Interviewer: The target is a DUF2007 domain-containing protein from Flavobacteriaceae, possibly just one domain of it: MTDSNFIKVYTGNFAVVKRIAIELNALDINPIIKDQSESAILGGFGGTLAPDFQEVFVHEDELERATEIINKVTKELKS

The starting antibody Fv, numbered sequentially along each chain, is: VH: QVQLQESGPGLVKPSETLSLTCTVSGYSNISKLNINWIRQPFGKGLEWMGYILPTDQTLFNPSLKNRVTISRDTSKNQFSLKLSSVTAADTAVYYCARTSSRDLLKYWGQGTTVTVSS VL: DIQMTQSPSSLSASVGDRVTITCRASQDISKYLNWYQQKPGKAPKLLIYYANKLQSGVPSRFSGSGSGTDYTFTISSLQPEDIATYFCQQVRSYPYTFGGGTKLEIK

In silico complex, binder last:
Amino acid sequence: MTDSNFIKVYTGNFAVVKRIAIELNALDINPIIKDQSESAILGGFGGTLAPDFQEVFVHEDELERATEIINKVTKELKS
Amino acid sequence: QVQLQESGPGLVKPSETLSLTCTVSGYSNISKLNINWIRQPFGKGLEWMGYILPTDQTLFNPSLKNRVTISRDTSKNQFSLKLSSVTAADTAVYYCARTSSRDLLKYWGQGTTVTVSS
Amino acid sequence: DIQMTQSPSSLSASVGDRVTITCRASQDISKYLNWYQQKPGKAPKLLIYYANKLQSGVPSRFSGSGSGTDYTFTISSLQPEDIATYFCQQVRSYPYTFGGGTKLEIK
């Protein structure tokens, strides 16, 4: 697997990324997840209750379908 | 070949909103591009301001204190940057840059200079 | 935010010299570090990514090394066209931060 044909489509916390990955896998889309750490965890508890920012990449051929899924998931979480 | 060109007013008054456009040429579908905005005060280092992803997700440098907005207009092949409540500290050269494989900033515009002055 | 401390801030060297520039991160960045060259009046150009990988089309006299918090950029034999300012950038964690830059001049 190479990263030459993969496009970043989302950056966020582990819970949202996990849901995105599950939804993409259900459509046979296998994203690459790159863990991105900060010294402080989002939300300011001072301890690790959720993972750092993670970055989701999909193959350029899967971009349109992946974008639809990601936008659906993120809209549901914002409402 | 894909090219990026920043444009906007060269002079902005303090407390107003800086508005810049990044125009993409040589590429017909900018909805697939990741565009970053980076600025450089004169004689100083570079500051990543934020990006917009193909999913329209935006992420901004917290140092900008929610003053920044980045958007895309596919019909005009343009990306926009807005920075509100500017001060002299916002005087800089502003670049748009797109990523390539491996999320690398390989393609940059030539930059546009913005001066914040009364 | 991860702070990047780049040194020296300026450097004079002769053609043919070996040039070394360093960046230190305030925390482990696991080789998520890029190096850029910026010539006067121009945008930055990516030279090296992932600490030690040379971008396509970049001359082999440029190299990078390092891990953890300490990273080094080297020009093995300085050429006249290498006059520029060089920047490191960590891309480990949001927000992505740059070093302060090293202005390289030929003496």
């Amino acid at each position: 697997m190479t990263d030459s044909n993969f496009i970043k489509v989302y950056t966020g916390n582990f819970a949202v990324v996990k849901r995105i990955a599950i939804e993409l896998n259900a459509l046979d889309i296998n994203p690459i997840i790159k863990d991105q750490s900060e010294s402080a965890i989002l939300g300011g508890f001072g301890g690790t209750l959720a993972p750092d920012f993670q970055e989701v990449f999909v193959h350029e051929d899967e971009l349109e379908r992946a974008t639809e899924i990601i936008n659906k998931v993120t809209k549901e979480l914002k409402s | 070949q894909v090219q990026l060109q920043e444009s906007g007013p060269g002079l902005v008054k303090p407390s107003e909103t800086l508005s810049l456009t990044c125009t993409v040429s040589g590429y017909s579908n900018i909805s697939k591009l990741n565009i970053n905005w980076i600025r450089q005060p004169f004689g100083k280092g570079l500051e990543w301001m934020g990006y917009i992803l193909p999913t329209d997700q935006t992420l901004f440098n917290p140092s900008l204190k929610n003053r920044v907005t980045i958007s895309r207009d596919t019909s005009k092949n343009q990306f926009s940057l807005k920075l509100s409540s500017v001060t002299a500290a916002d005087t800089a050269v502003y670049y748009c840059a797109r990523t390539s494989s491996r999320d690398l900033l390989k393609y940059w515009g030539q930059g546009t200079t913005v001066t914040v002055s009364s | 935010d991860i702070q990047m401390t780049q040194s020296p801030s300026s450097l004079s060297a002769s053609v043919g010299d070996r040039v070394t520039i360093t960046c230190r991160a305030s925390q482990d960045i696991s080789k998520y570090l890029n190096w850029y060259q910026q010539k006067p009046g121009k945008a930055p150009k990516l030279l090296i990514y992932y600490a030690n990988k040379l971008q396509s089309g970049v001359p082999s006299r440029f190299s990078g090394s390092g891990s953890g918090t300490d990273y080094t950029f080297t020009i093995s034999s300085l050429q006249p066209e290498d006059i520029a300012t060089y920047f490191c950038q960590q891309v480990r964690s949001y927000p992505y931060t740059f070093g302060g830059g090293t202005k390289l001049e030929i003496k």

Where is the site?

Designer: It spans the target's strands around Lys8, Lys34 and Glu55, nearby loops, and a helix bearing Leu63. All structures and outcomes here are model predictions, untested by experiment.

Interviewer: With histidine in place of heavy-chain Tyr51 and lysine in place of heavy-chain Arg102, is binding tightened or loosened?

Designer: Loosened, the predictions suggest. The tyrosine lies against target Lys8 and hydrogen-bonds to Thr11, which the shorter histidine only grazes. The lysine, though still positive, loses arginine's salt bridge to target Asp3. Either loss could matter.

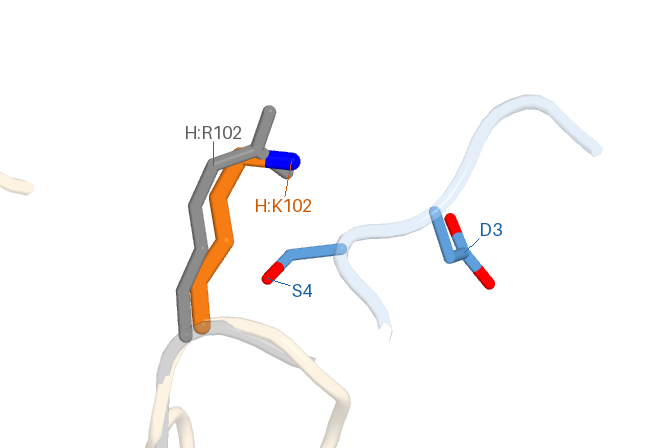
Lysine in place of heavy-chain Arg102 near Asp3 and Ser4, with the old side chain gray, the new orange and target residues blue. Throughout, dashed lines are the polar contacts of just the one model drawn; a bond that most other predictions lack is treated as absent in the text.

Interviewer: Do isoleucine in place of heavy-chain Asn34 and methionine in place of heavy-chain Leu59 leave binding intact?

Designer: No, they are predicted to impair it. Isoleucine rests more fully on target Lys8, and methionine keeps leucine's contact with Thr11. Heavy-chain Asp103 leaves target Phe57 but gains a salt bridge to Lys34, so the contacts don't readily explain the decline.

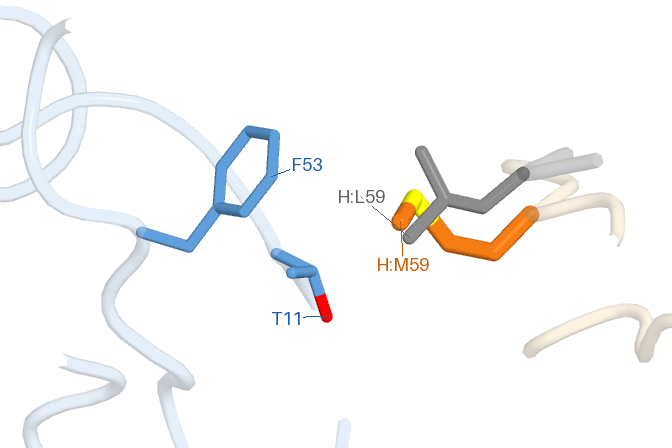
Methionine in place of heavy-chain Leu59, with target Thr11 and Phe53.

Interviewer: Is a variant with leucine in place of heavy-chain Asn34 and tryptophan in place of heavy-chain Asp103 predicted to bind more strongly?

Designer: No, far more weakly, with no reliable placement on the target. The aspartate pairs with target Lys8, and a bulky, neutral indole cannot replace that charge, though the leucine may contribute too.

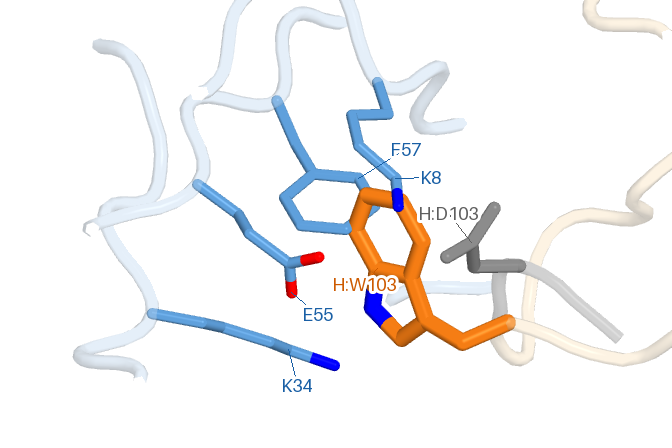
Tryptophan in place of heavy-chain Asp103, overlaid on the earlier pose near target Lys8, Lys34, Glu55 and Phe57.

Interviewer: Would asparagine in place of heavy-chain Arg102 and threonine in place of light-chain Arg92 gain or lose affinity?

Designer: They are expected to lose it. Asparagine gives up the salt bridge to target Asp3 and finds no lasting partner. Threonine keeps a backbone hydrogen bond to target Gln36 but drops arginine's bond to the Asp35 backbone.

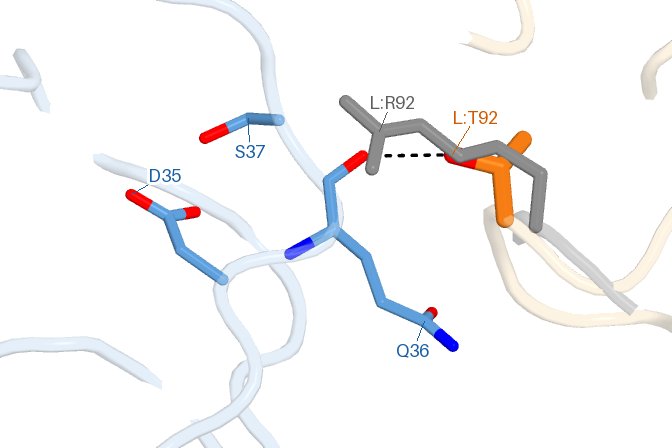
Threonine in place of light-chain Arg92, with target Asp35, Gln36 and Ser37.

Interviewer: Does serine in place of light-chain Arg92, alone, tighten or loosen binding?

Designer: It loosens it in the model. Both hydrogen bonds go, serine merely brushes target Lys34, and the pose shifts. This isolated swap suggests that arginine's reach helps anchor the light chain.

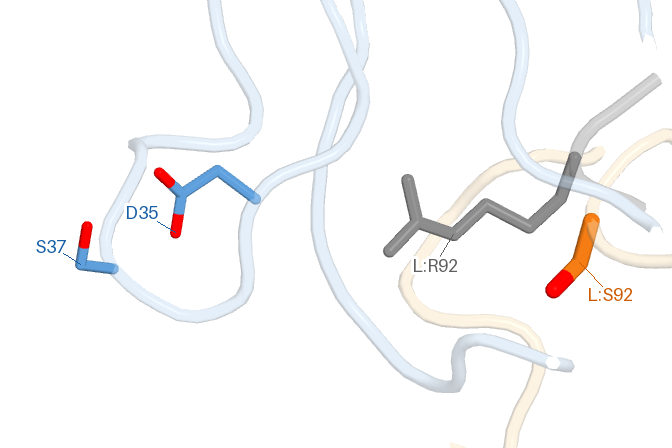
Serine in place of light-chain Arg92, with target Asp35 and Ser37.

Interviewer: Does binding survive phenylalanine in place of heavy-chain Leu53 and asparagine in place of light-chain Ser93?

Designer: No, predicted binding falls sharply, and the pose becomes uncertain. The leucine nestles against target Lys8, Val9 and Tyr10, where a rigid ring may not fit. The serine only skims Gln36, but this trial cannot separate the swaps.

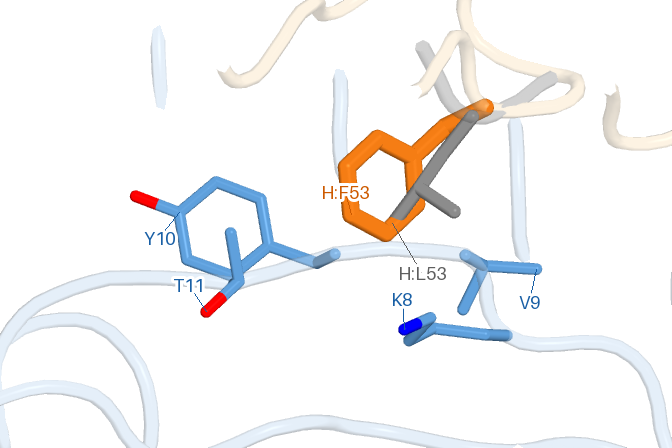
Phenylalanine in place of heavy-chain Leu53, with target Lys8 through Thr11.

Interviewer: Do arginine in place of heavy-chain Lys32 and valine in place of heavy-chain Pro54 give stronger binding?

Designer: Yes, by prediction, and this becomes the baseline. Arginine keeps lysine's contact with target Leu63, adding a salt bridge to Glu64 and a hydrogen bond to the Glu60 backbone. Valine extends proline's nonpolar contact with Ile7 and Leu63 to Val9. The pose shifts, and heavy-chain Asn34 now bonds to the target's Lys8 backbone. Either swap could be responsible.

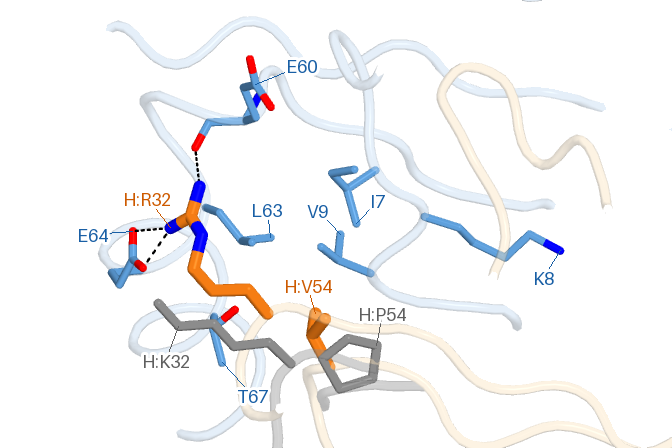
Valine in place of heavy-chain Pro54 and arginine in place of heavy-chain Lys32, with target Ile7, Val9, Glu60, Leu63 and Glu64.

Interviewer: Is arginine in place of heavy-chain Tyr51 likely to gain or lose affinity?

Designer: Likely to lose a great deal, as no credible complex is predicted. The tyrosine ring lies along target Lys8 while bonding to Thr11. Arginine presumably disrupts that fit and brings positive charge beside the lysine.

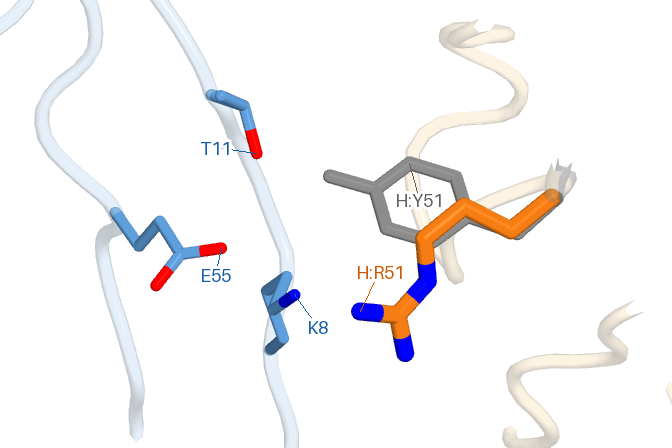
Arginine in place of heavy-chain Tyr51, overlaid on the earlier pose near target Lys8, Thr11 and Glu55.

Interviewer: With glycine in place of light-chain Tyr49, is binding tighter or looser?

Designer: Tighter, as modelled, so the swap joins the baseline. Neither residue at this framework position holds a contact with the target, so the effect is probably indirect. Heavy-chain Arg102 now meets target Phe57, while heavy-chain Asp103 trades its packing against Lys8 and Phe57 for an added salt bridge to Lys34.

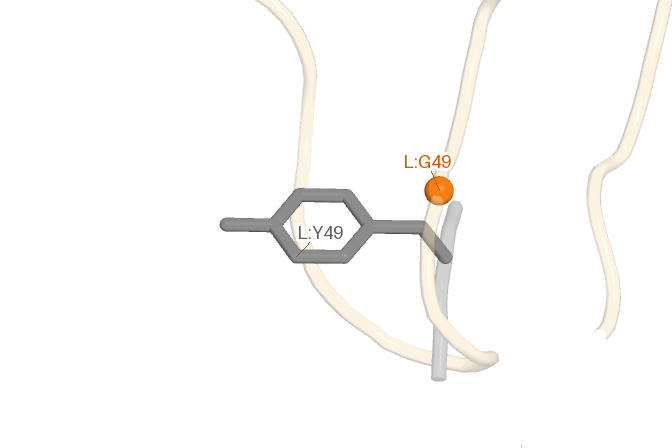
Glycine in place of light-chain Tyr49, with no target residue close enough to draw.

Interviewer: Do glycine in place of heavy-chain Asp103 and aspartate in place of light-chain Val91 preserve binding?

Designer: No, computed binding weakens. Glycine forfeits salt bridges to target Lys8 and Lys34, and heavy-chain Arg102 leaves Phe57. The new aspartate keeps valine's backbone bond to target Lys34 and adds a salt bridge there, apparently without compensating.

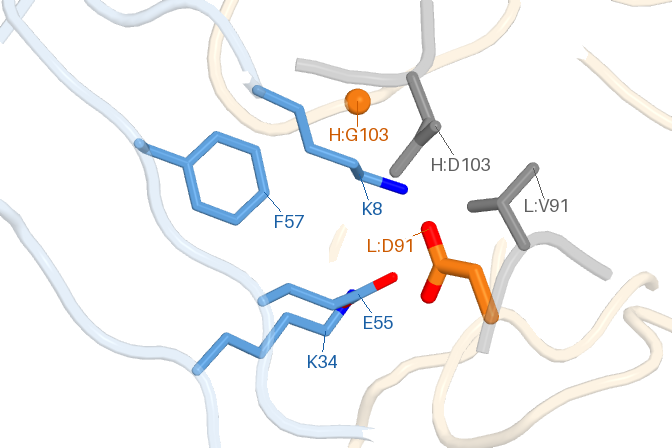
Glycine in place of heavy-chain Asp103 and aspartate in place of light-chain Val91, with target Lys8, Lys34, Glu55 and Phe57.

Interviewer: Is binding predicted to strengthen with asparagine in place of both heavy-chain Val54 and heavy-chain Asp103?

Designer: No, it appears much weaker, with no dependable pose. One swap puts a polar amide where valine meets the target's nonpolar Val9 and Leu63. The other keeps aspartate's shape but removes the charge that attracts both target lysines.

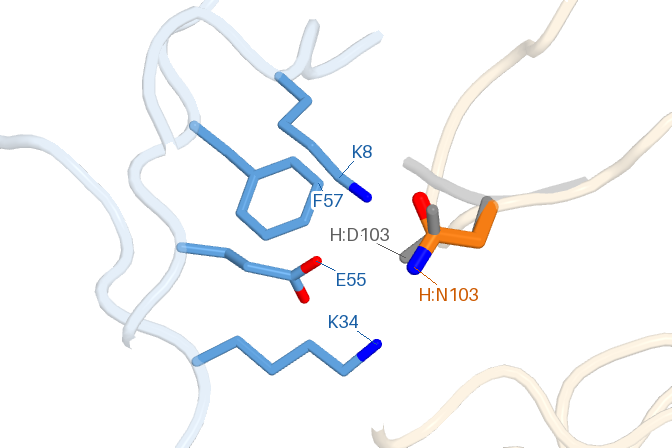
Asparagine in place of heavy-chain Asp103, overlaid on the earlier pose near target Lys8, Lys34, Glu55 and Phe57.

Interviewer: Would leucine in place of heavy-chain Gln57 and threonine in place of heavy-chain Ser101 raise or lower affinity?

Designer: Probably neither; predicted affinity holds, and the baseline stays. Leucine still covers target Tyr10 and Thr11, and new packing nearby may offset the hydrogen bonds to Thr11 lost by this position and heavy-chain Tyr51. Threonine, like serine, touches target Asn5 and bonds to the Phe6 backbone.

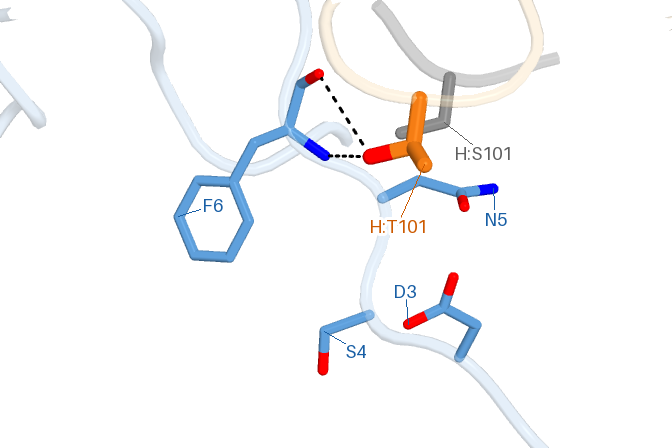
Threonine in place of heavy-chain Ser101, with target Asp3 through Phe6.

Interviewer: On this baseline, does arginine in place of heavy-chain Tyr51 tighten or loosen binding?

Designer: It loosens it greatly in the prediction, again leaving no trustworthy pose. The tyrosine still engages target Lys8 and Thr11, so the same mismatch of shape and charge plausibly applies.

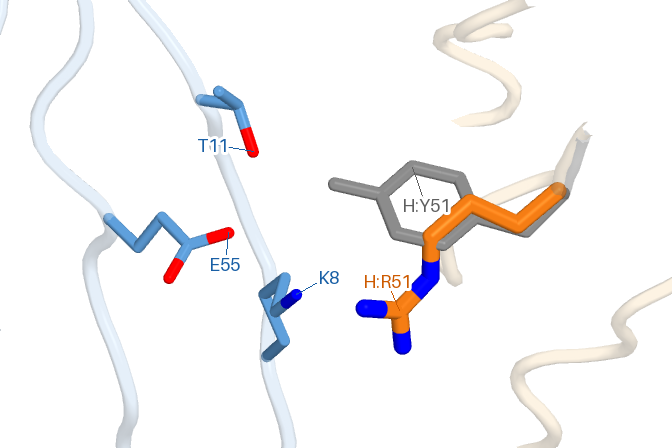
Arginine in place of heavy-chain Tyr51, superimposed on the earlier pose beside target Lys8, Thr11 and Glu55.

Interviewer: Do valine in place of heavy-chain Gln57 and tyrosine in place of heavy-chain Arg102 leave binding intact?

Designer: Yes, and they are predicted to improve it, making a new baseline. Tyrosine keeps the backbone pairing with target Phe6 and spreads arginine's Phe57 contact across Phe6 and Ile32, a hydrophobic patch that should suit a ring. Valine retains target Tyr10 but releases Thr11. The tyrosine looks the likelier cause, though it isn't tried alone.

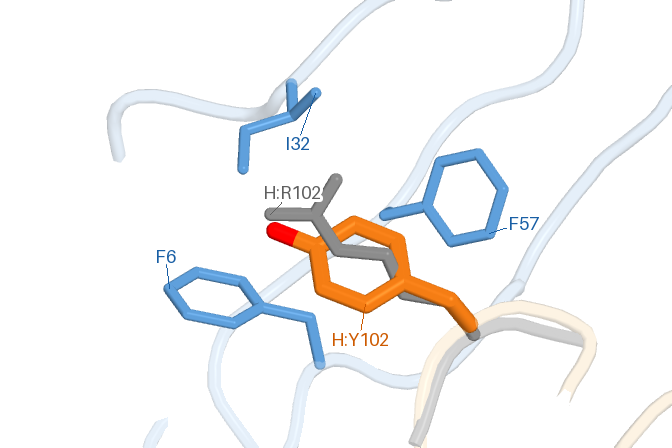
Tyrosine in place of heavy-chain Arg102, with target Phe6, Ile32 and Phe57.

Interviewer: Should leucine in place of heavy-chain Ser101 and asparagine in place of heavy-chain Asp103 bind more strongly?

Designer: No, far more weakly by prediction, and the docking is unresolved. Leucine lacks a hydroxyl to offer the target's Phe6 backbone, and asparagine cannot form the salt bridges to Lys8 and Lys34.

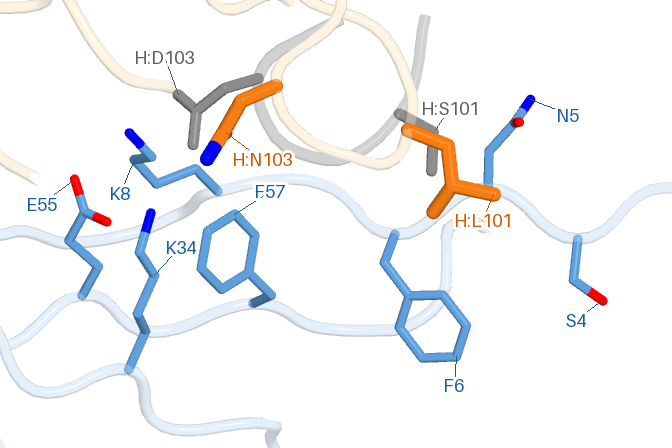
Leucine in place of heavy-chain Ser101 and asparagine in place of heavy-chain Asp103, overlaid on the earlier pose near target Asn5, Phe6, Lys8 and Lys34.

Interviewer: Are glutamine in place of heavy-chain Asn34 and glycine in place of heavy-chain Ser101 likely to gain or lose affinity?

Designer: They are expected to lose a lot. The longer glutamine misses the hydrogen bond to the target's Lys8 backbone, and glycine drops the one to Phe6. Heavy-chain Tyr102 also loses its backbone pairing, and heavy-chain Arg32 its salt bridge, suggesting that these contacts support one another.

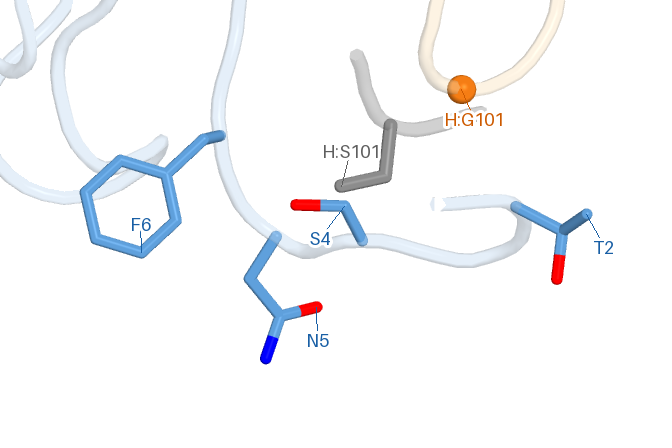
Glycine in place of heavy-chain Ser101, with target Thr2, Ser4, Asn5 and Phe6.

Interviewer: With lysine in place of heavy-chain Leu53 and serine in place of heavy-chain Thr55, is binding tightened or loosened?

Designer: Greatly loosened in the model, with no settled arrangement. Lysine would put positive charge where leucine lies against target Lys8, Val9 and Tyr10. Serine could keep threonine's bond to the Val9 backbone, but lacks a methyl group for packing among Val9, Thr67 and Ile70.

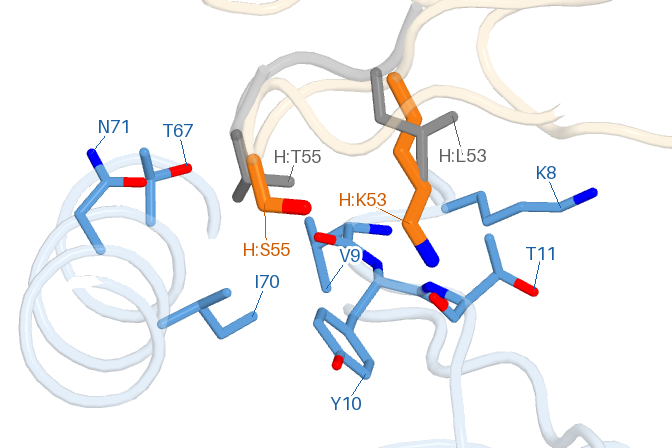
Lysine in place of heavy-chain Leu53 and serine in place of heavy-chain Thr55, overlaid on the earlier pose near target Lys8, Val9, Tyr10, Thr67 and Ile70.

Interviewer: Does binding withstand aspartate in place of heavy-chain Leu53 and lysine in place of heavy-chain Tyr102?

Designer: No, it is predicted to suffer badly, and no convincing pose emerges. Both swaps put charges on largely nonpolar target surfaces, around Val9 and Tyr10 and around Phe6, Ile32 and Phe57, where shedding water would probably be costly.

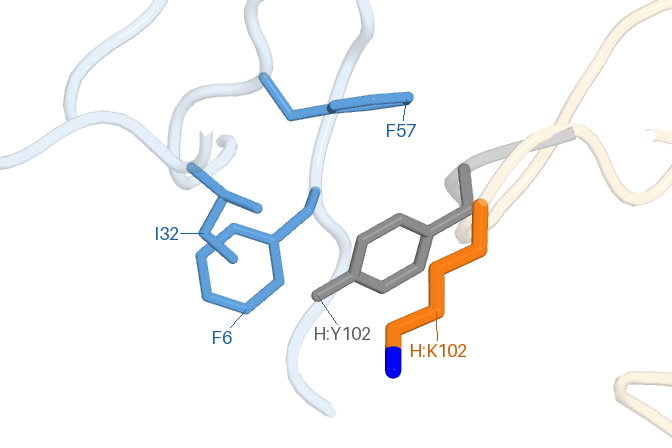
Lysine in place of heavy-chain Tyr102, overlaid on the earlier pose near target Phe6, Ile32 and Phe57.

Interviewer: Which design comes out best, and what does this target want?

Designer: The best carries heavy-chain Arg32, Val54, Val57 and Tyr102 with light-chain Gly49. It has a confidently modelled interface and is predicted to bind far better than the start: VH: QVQLQESGPGLVKPSETLSLTCTVSGYSNISRLNINWIRQPFGKGLEWMGYILVTDVTLFNPSLKNRVTISRDTSKNQFSLKLSSVTAADTAVYYCARTSSYDLLKYWGQGTTVTVSS VL: DIQMTQSPSSLSASVGDRVTITCRASQDISKYLNWYQQKPGKAPKLLIGYANKLQSGVPSRFSGSGSGTDYTFTISSLQPEDIATYFCQQVRSYPYTFGGGTKLEIK

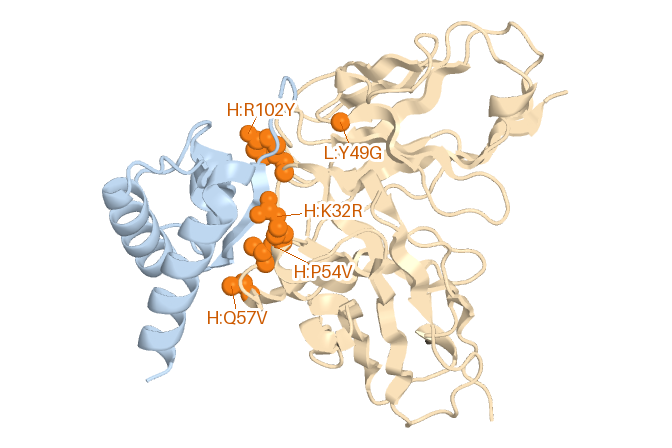
The final complex, with the target pale blue, the binder pale orange and changed side chains as orange spheres.

Designer: The predictions favor nonpolar cover of the target's strand from Lys8 to Thr11 by heavy-chain Tyr51, Leu53, Val54 and Val57, with aromatic heavy-chain Tyr102 over target Phe6, Ile32 and Phe57. They favor small polar residues at heavy-chain 34, 55 and 101 to hydrogen-bond to the target's backbone, and the long light-chain Arg92 to reach it at Asp35. Charges belong opposite their partners: heavy-chain Asp103 with target Lys8 and Lys34, and heavy-chain Arg32 with target Glu64. Away from the interface, they prefer glycine to tyrosine at light-chain 49.

Most of this rests on paired swaps, so individual roles are inferred. The clearest things to avoid are arginine at heavy-chain 51 and serine at light-chain 92. The predictions also discourage neutralizing heavy-chain Asp103, or putting charge or extra bulk at heavy-chain 53.